Engineer: The target is a GRAM domain-containing protein from Methanomicrobiales.

Target sequence: MESLQEDEQIIVQDTGKSDFFGKGTLYLTTRRLVFEVGEGGLLSRSTETRIDQPVESISSFSAAGRRILVVHFEGNMEPSTLHIDNPEKWETAIRSVMVMSGGT

Starting minibinder: SEESERQALAEIKQLREKAKKADNPDEIDKIFDEIAEKVKKDLPGVNPEGILALLAEQKEKILKKFAEKKKKQ

Folding the sequences together gives this model.
Amino acid sequence: MESLQEDEQIIVQDTGKSDFFGKGTLYLTTRRLVFEVGEGGLLSRSTETRIDQPVESISSFSAAGRRILVVHFEGNMEPSTLHIDNPEKWETAIRSVMVMSGGT
Amino acid sequence: SEESERQALAEIKQLREKAKKADNPDEIDKIFDEIAEKVKKDLPGVNPEGILALLAEQKEKILKKFAEKKKKQ
């Protein structure tokens, strides 16, 4: 993740899989939740951001068991379903960012 | 444990609300020191450096509002 803002820090990151976007890397920062997918080729190495949402836009989030994190964003009709190790760790991390940022 | 983490976050929420209503900067400093200690002790699964940076930002916002209010008086 190369486009961090000034004073933005990564809280957790791990590789994972989105039902919609496939394999990628999930980042929670002090500001946002980001999912990047890589396009693999020997001649072209790039990442594309498929989720880039401020933490304030998360309306709900839960560990659904079996390495699944489900996240709803305000304004989105469908949740993002993410297959990732330790989804409870992600819940605690998201909740911690929300509490420290002045959220409820 | 998940239960103790949930309780620590609830207590931190209460402390943040108390800090918003504080009448002096020394009380604000003490409340934020208490929050920082809870983060370090009670949220071990979270990278404390990033969380403490957020906490420092929130503290500065509250202190800035207090200083602006005092100038108008």

Analyst: None of these binders has been made or tested; all structures and binding effects are predictions.

Engineer: What does Glu5Gln/Val46His do to the binder?

Analyst: Predicted binding is weaker than for the start, which remains the current lead. Glu5 in helix 1 hydrogen-bonds to target Thr92, while the loop's Val46 rests on target Thr92 and Ala93. The candidate's placement is uncertain, but polar histidine may suit that patch poorly.

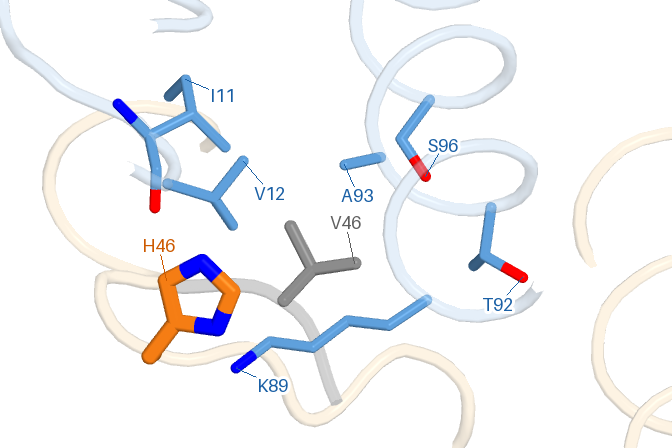
Val46His overlaid on the earlier pose near target Thr92 and Ala93, with the old side chain gray, the new orange and target residues blue. Only one of the repeated predictions is pictured each time, with dashes for its possible hydrogen bonds; the discussion ignores those that don't recur across predictions.

Engineer: And Glu57Gln/Gln58Lys, in helix 3?

Analyst: It scores about level, so the lead stays. Glu57 forms a salt bridge with target Arg31 but sits near the like-charged target Asp7. Glutamine gives up both, perhaps an even trade, and hydrogen-bonds to Asp7's backbone. Lys58 keeps the contact with target Ser101.

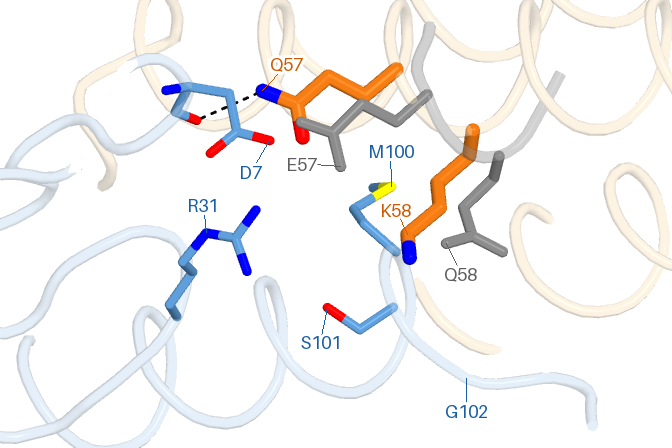
Glu57Gln/Gln58Lys with target Asp7, Arg31 and Ser101.

Engineer: What about Glu2Asn/Glu57Tyr?

Analyst: It scores far below the current lead, with no reliable binding arrangement. Asparagine removes a negative charge near target Glu91, and tyrosine cannot form the salt bridge to target Arg31. Charge alone hardly explains this, since the Gln57 candidate holds level.

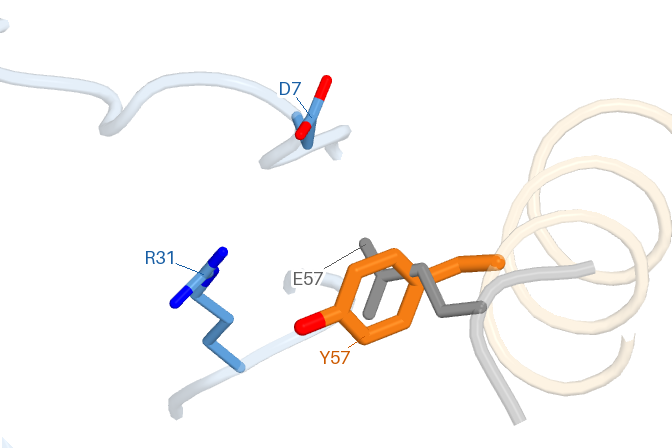
Glu57Tyr beside target Asp7 and Arg31.

Engineer: How does Lys13Glu/Leu54Phe fare?

Analyst: Predicted binding is much weaker, and the docking is unresolved. The binder's Lys13 only grazes the target, whereas Leu54 nestles against target Thr30, Val97 and Met100. A rigid aromatic ring may fit badly there.

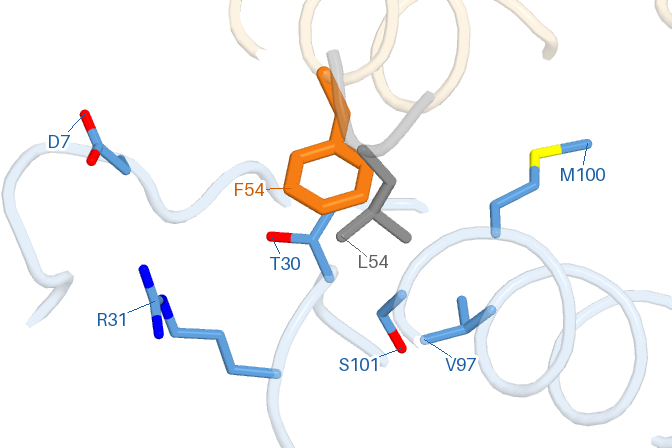
Leu54Phe among target Thr30, Val97 and Met100.

Engineer: What happens with Leu9Ser/Lys13Tyr?

Analyst: It badly underperforms the current lead in silico. Leu9 lies across target Arg95, Ser96 and Val99, and small, polar serine probably cannot cover that surface. With no dependable pose, tyrosine's share is unknown.

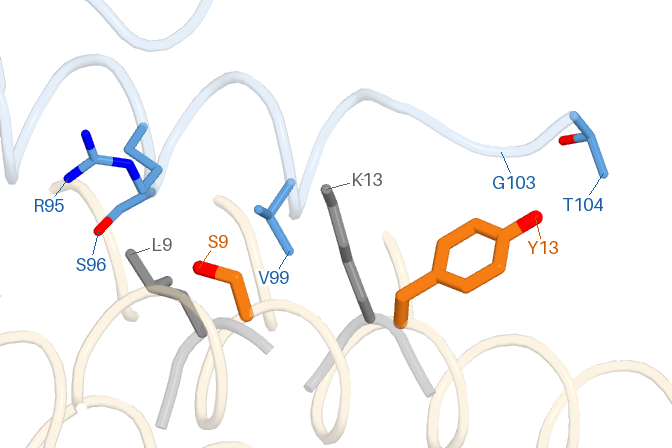
Leu9Ser/Lys13Tyr near target Arg95, Ser96 and Val99.

Engineer: And Glu49Lys/Ile51Ser?

Analyst: It scores below the current lead, and its position is unsettled. Glu49 merely brushes target Gln9, but Ile51 meets target Ile11, Ser96, Val97 and Met100. Losing that largely hydrophobic contact is the likelier cause.

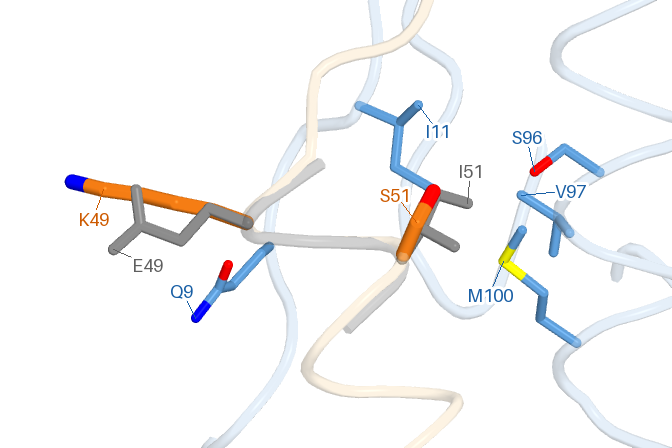
Glu49Lys/Ile51Ser with target Gln9, Ile11, Val97 and Met100.

Engineer: What comes of Lys13Glu/Glu57Arg?

Analyst: Predicted binding is weaker. Both changes reverse a charge, and Arg57 would face target Arg31, possibly turning attraction into repulsion. No trustworthy pose confirms that.

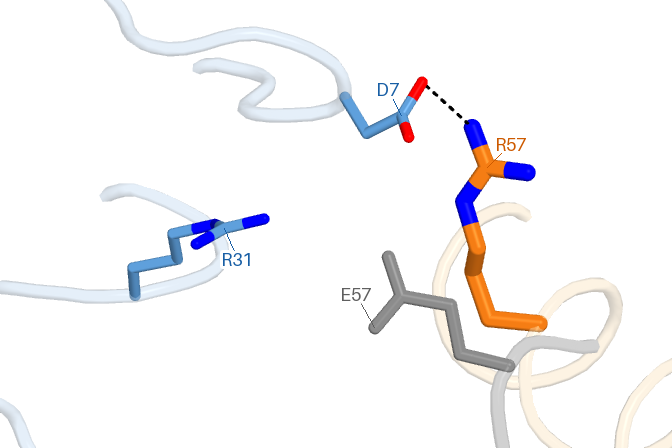
Glu57Arg near target Asp7 and Arg31.

Engineer: How about Lys13Glu/Gly45Thr/Gly50Ala?

Analyst: It outperforms the start in silico and becomes the current lead. Ala50 settles against target Gln9 and Ile11, which glycine only skims, so its methyl may fill a gap while steadying helix 3. Thr45 and Glu13 touch the target lightly. The binder's Arg16 gains hydrogen bonds to the target backbone at Met100 and Gly102, though its Ile51 loses target Val97. No single change can be credited.

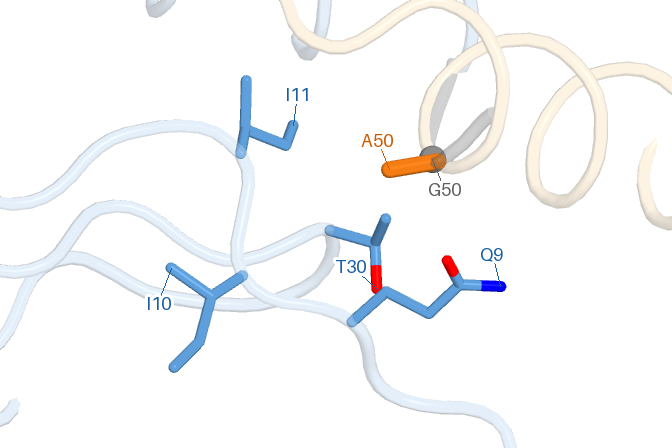
Gly50Ala beside target Gln9 and Ile11.

Engineer: From there, what does Arg16Ser/Ile35Phe/Ile62Ser do?

Analyst: It scores far below the current lead and has no clear docking. Serine lacks arginine's reach to the target backbone at Val99, Met100 and Gly102. Ile35 and Ile62 have little or no target contact, so replacing them may instead disturb the binder's fold.

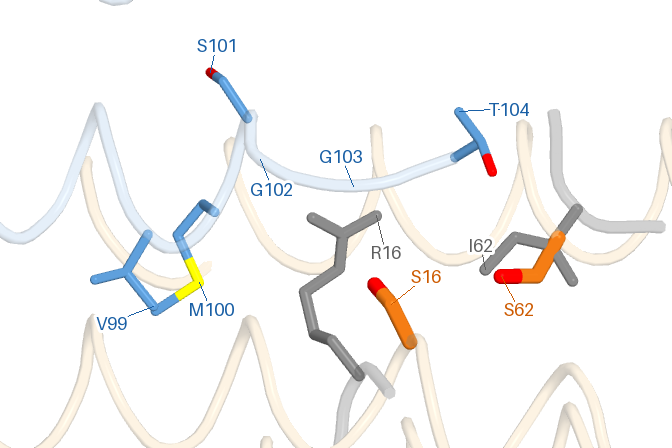
Arg16Ser/Ile62Ser overlaid on the earlier pose near target Val99, Met100 and Gly102.

Engineer: And Arg16Ala/Glu57Phe?

Analyst: Predicted binding is far weaker. Ala16 makes no lasting target contact, and Phe57 only brushes target Asp7 and Arg31. Losing the backbone hydrogen bonds and the salt bridge together may be too costly.

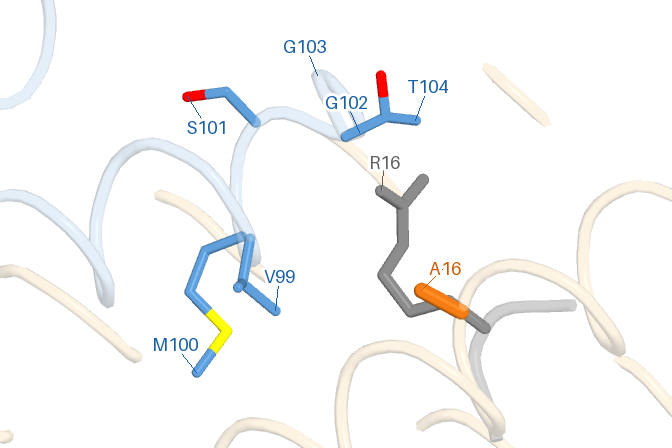
Arg16Ala near target Val99, Met100 and Gly102.

Engineer: What about Glu2Leu/Glu5Asp?

Analyst: This candidate scores above the current lead and replaces it. Leu2 lies against target Glu88 and Glu91, without glutamate's like charge. The shorter Asp5 adds a hydrogen bond to target Thr92, where Glu5 in the preceding lead simply rests. Either could help.

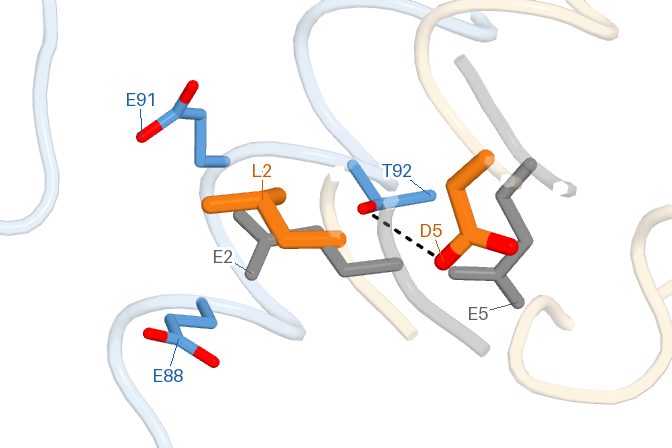
Glu2Leu/Glu5Asp with target Glu88, Glu91 and Thr92.

Engineer: How does Arg16Lys/Lys20Arg/Glu57Gln compare?

Analyst: Predicted binding is essentially unchanged, and the lead stands. Lys16 preserves the hydrogen bond to target Val99's backbone, and position 20 stays peripheral. Gln57 again gives up both the salt bridge and the nearby like charge.

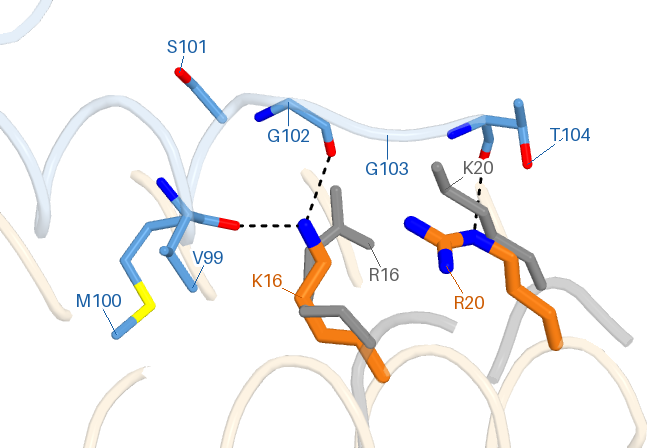
Arg16Lys/Lys20Arg near target Val99 and Gly102.

Engineer: And Leu9Ile/Arg16Lys?

Analyst: It underperforms the current lead in silico. Ile9 retains target Arg95, Ser96 and Val99, and Lys16 still bonds to the target backbone, but the binder's Ile12 loses target Val99. Isoleucine's branching may shift helix 1, although other contacts are gained and the cause is unclear.

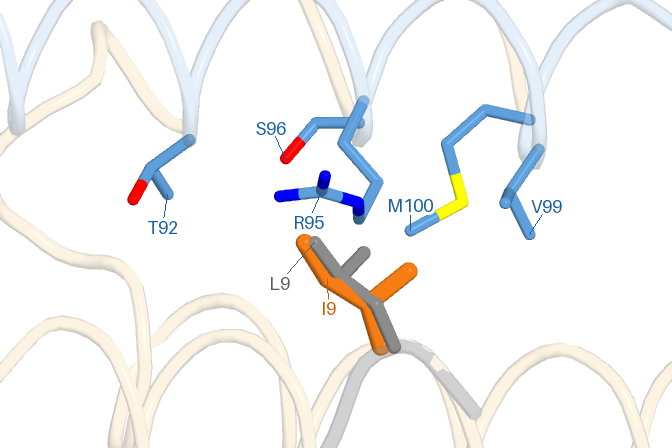
Leu9Ile against target Arg95, Ser96 and Val99.

Engineer: What does Arg16Lys/Leu54Phe give?

Analyst: Much weaker predicted binding, even though Lys16 adds backbone hydrogen bonds. Phe54 exchanges target Val97 for Ser101, and the binder's Leu2 and Ile12 lose contacts. Both Phe54 candidates fall steeply, suggesting that the ring is too bulky.

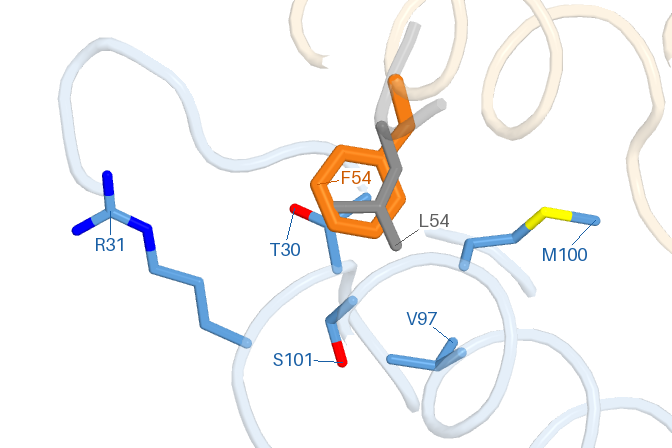
Leu54Phe with target Val97, Met100 and Ser101.

Engineer: How about Ile51Glu/Leu54Ile?

Analyst: It scores far below the current lead, with its placement in doubt. Both original residues press against target Met100. Glutamate would bring a charge into that hydrophobic contact, probably at a cost, while isoleucine alters its shape.

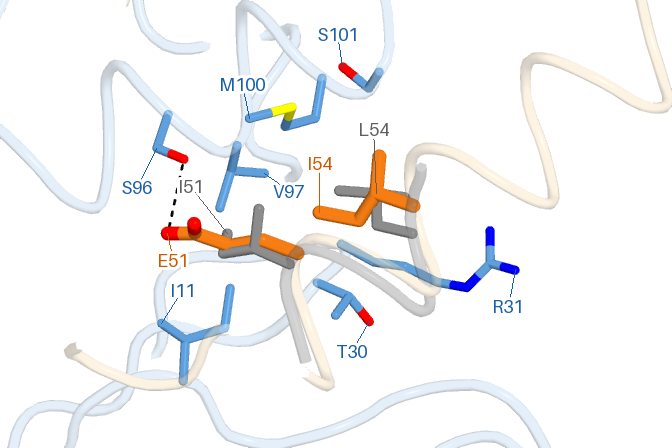
Ile51Glu/Leu54Ile near target Ser96, Val97 and Met100.

Engineer: And Leu2Gln/Leu43Glu/Ala53Glu?

Analyst: Predicted binding is far weaker. Gln2 and Glu53 gain hydrogen bonds to target Glu91 and Gln9 respectively, but Glu43 loses leucine's light touch on target Thr92 and Ser96. The binder's Asp5 and Arg16 also lose hydrogen bonds, so the new ones may not compensate.

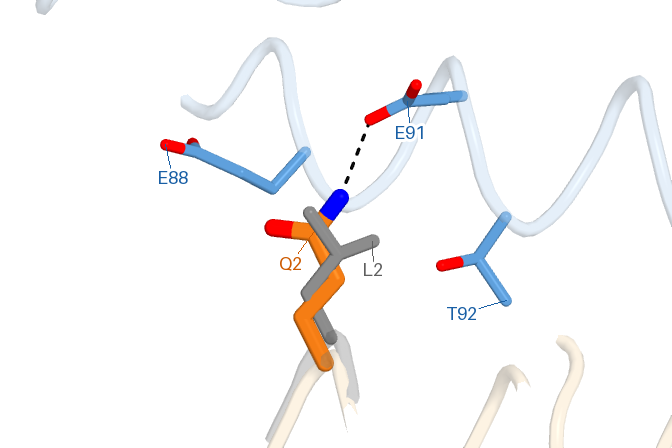
Leu2Gln beside target Glu88 and Glu91.

Engineer: What happens with Thr45Gln/Val46Leu, in the loop?

Analyst: It outperforms the current lead in silico and takes over. Gln45 leans more fully on target Lys89, while Leu46 keeps target Ala93 and trades Thr92 for Ile11. The binder's Asn47 gains a backbone-to-backbone hydrogen bond with target Ile11. The longer side chains may seat the loop against that strand, outweighing some contacts lost from helix 1.

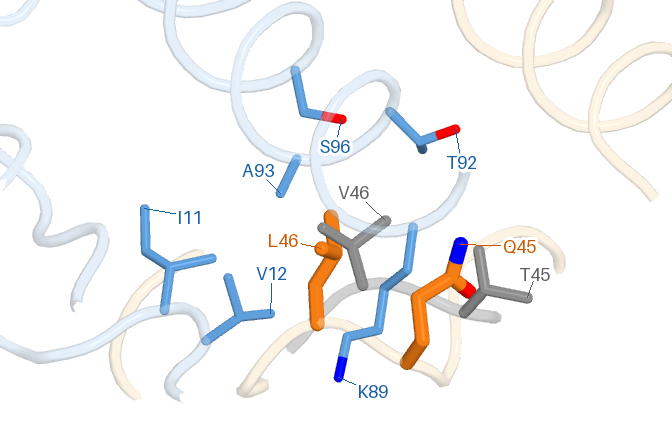
Thr45Gln/Val46Leu with target Ile11, Lys89 and Ala93.

Engineer: And Arg16Ser/Val39Met?

Analyst: It scores about the same, so the lead is kept. Ser16 loses arginine's contact and backbone hydrogen bond with target Met100, while Met39 in helix 2 reaches that residue more fully than valine. That may compensate; Arg16 appears dispensable in this setting.

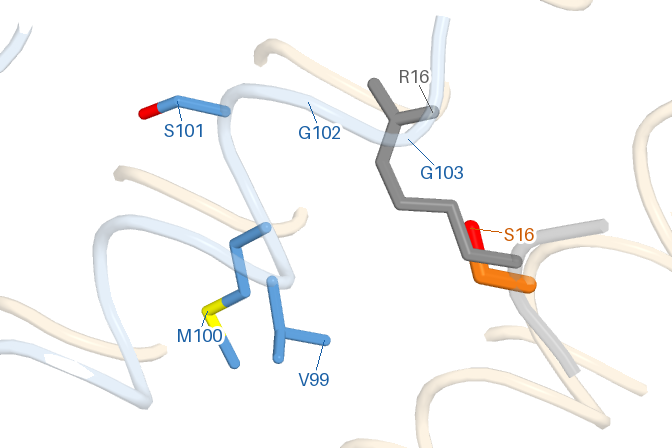
Arg16Ser near target Met100 and Gly103.

Engineer: Which design is best overall?

Analyst: The one carrying Glu2Leu/Glu5Asp/Lys13Glu/Gly45Gln/Val46Leu/Gly50Ala. Its predicted binding is far stronger than the start's, and its modelled interface is confident.

Final sequence: SLESDRQALAEIEQLREKAKKADNPDEIDKIFDEIAEKVKKDLPQLNPEAILALLAEQKEKILKKFAEKKKKQ

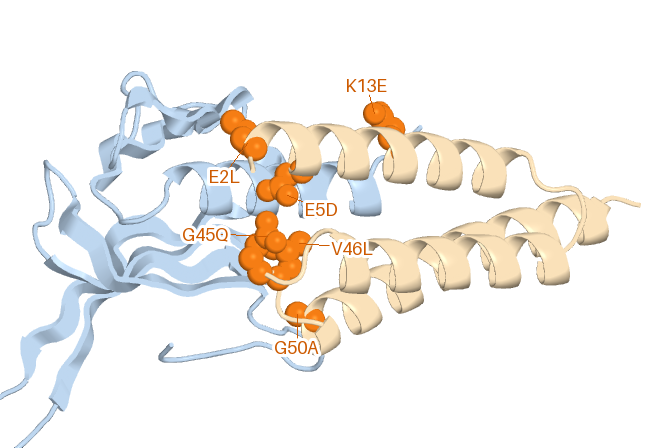
The final complex, target pale blue and binder pale orange, with side chains that differ from the start as orange spheres.

Engineer: What does this target want from a binder?

Analyst: The predictions favor aliphatic side chains along the target's helix from Ser96 to Met100, supplied by binder Leu9, Ile12, Ile51, Leu54 and Leu55. They also favor binder Leu46 and Ala50 against target Ile11, with the Asn47 backbone bonding to that strand and Gln45 on target Lys89.

Near the target's Glu88, Glu91 and Thr92, the preferred binder pairing is uncharged Leu2 with hydrogen-bonding Asp5. Binder position 57 accepts glutamate or glutamine opposite target Arg31. Position 16 accepts arginine or, in some settings, lysine for reaching the target backbone, or serine alongside Met39.

They disfavor serine at binder positions 9 and 51, a charge at 51, phenylalanine at 54, and arginine or aromatics at 57. Every candidate combines changes, so these preferences for individual positions remain inferences.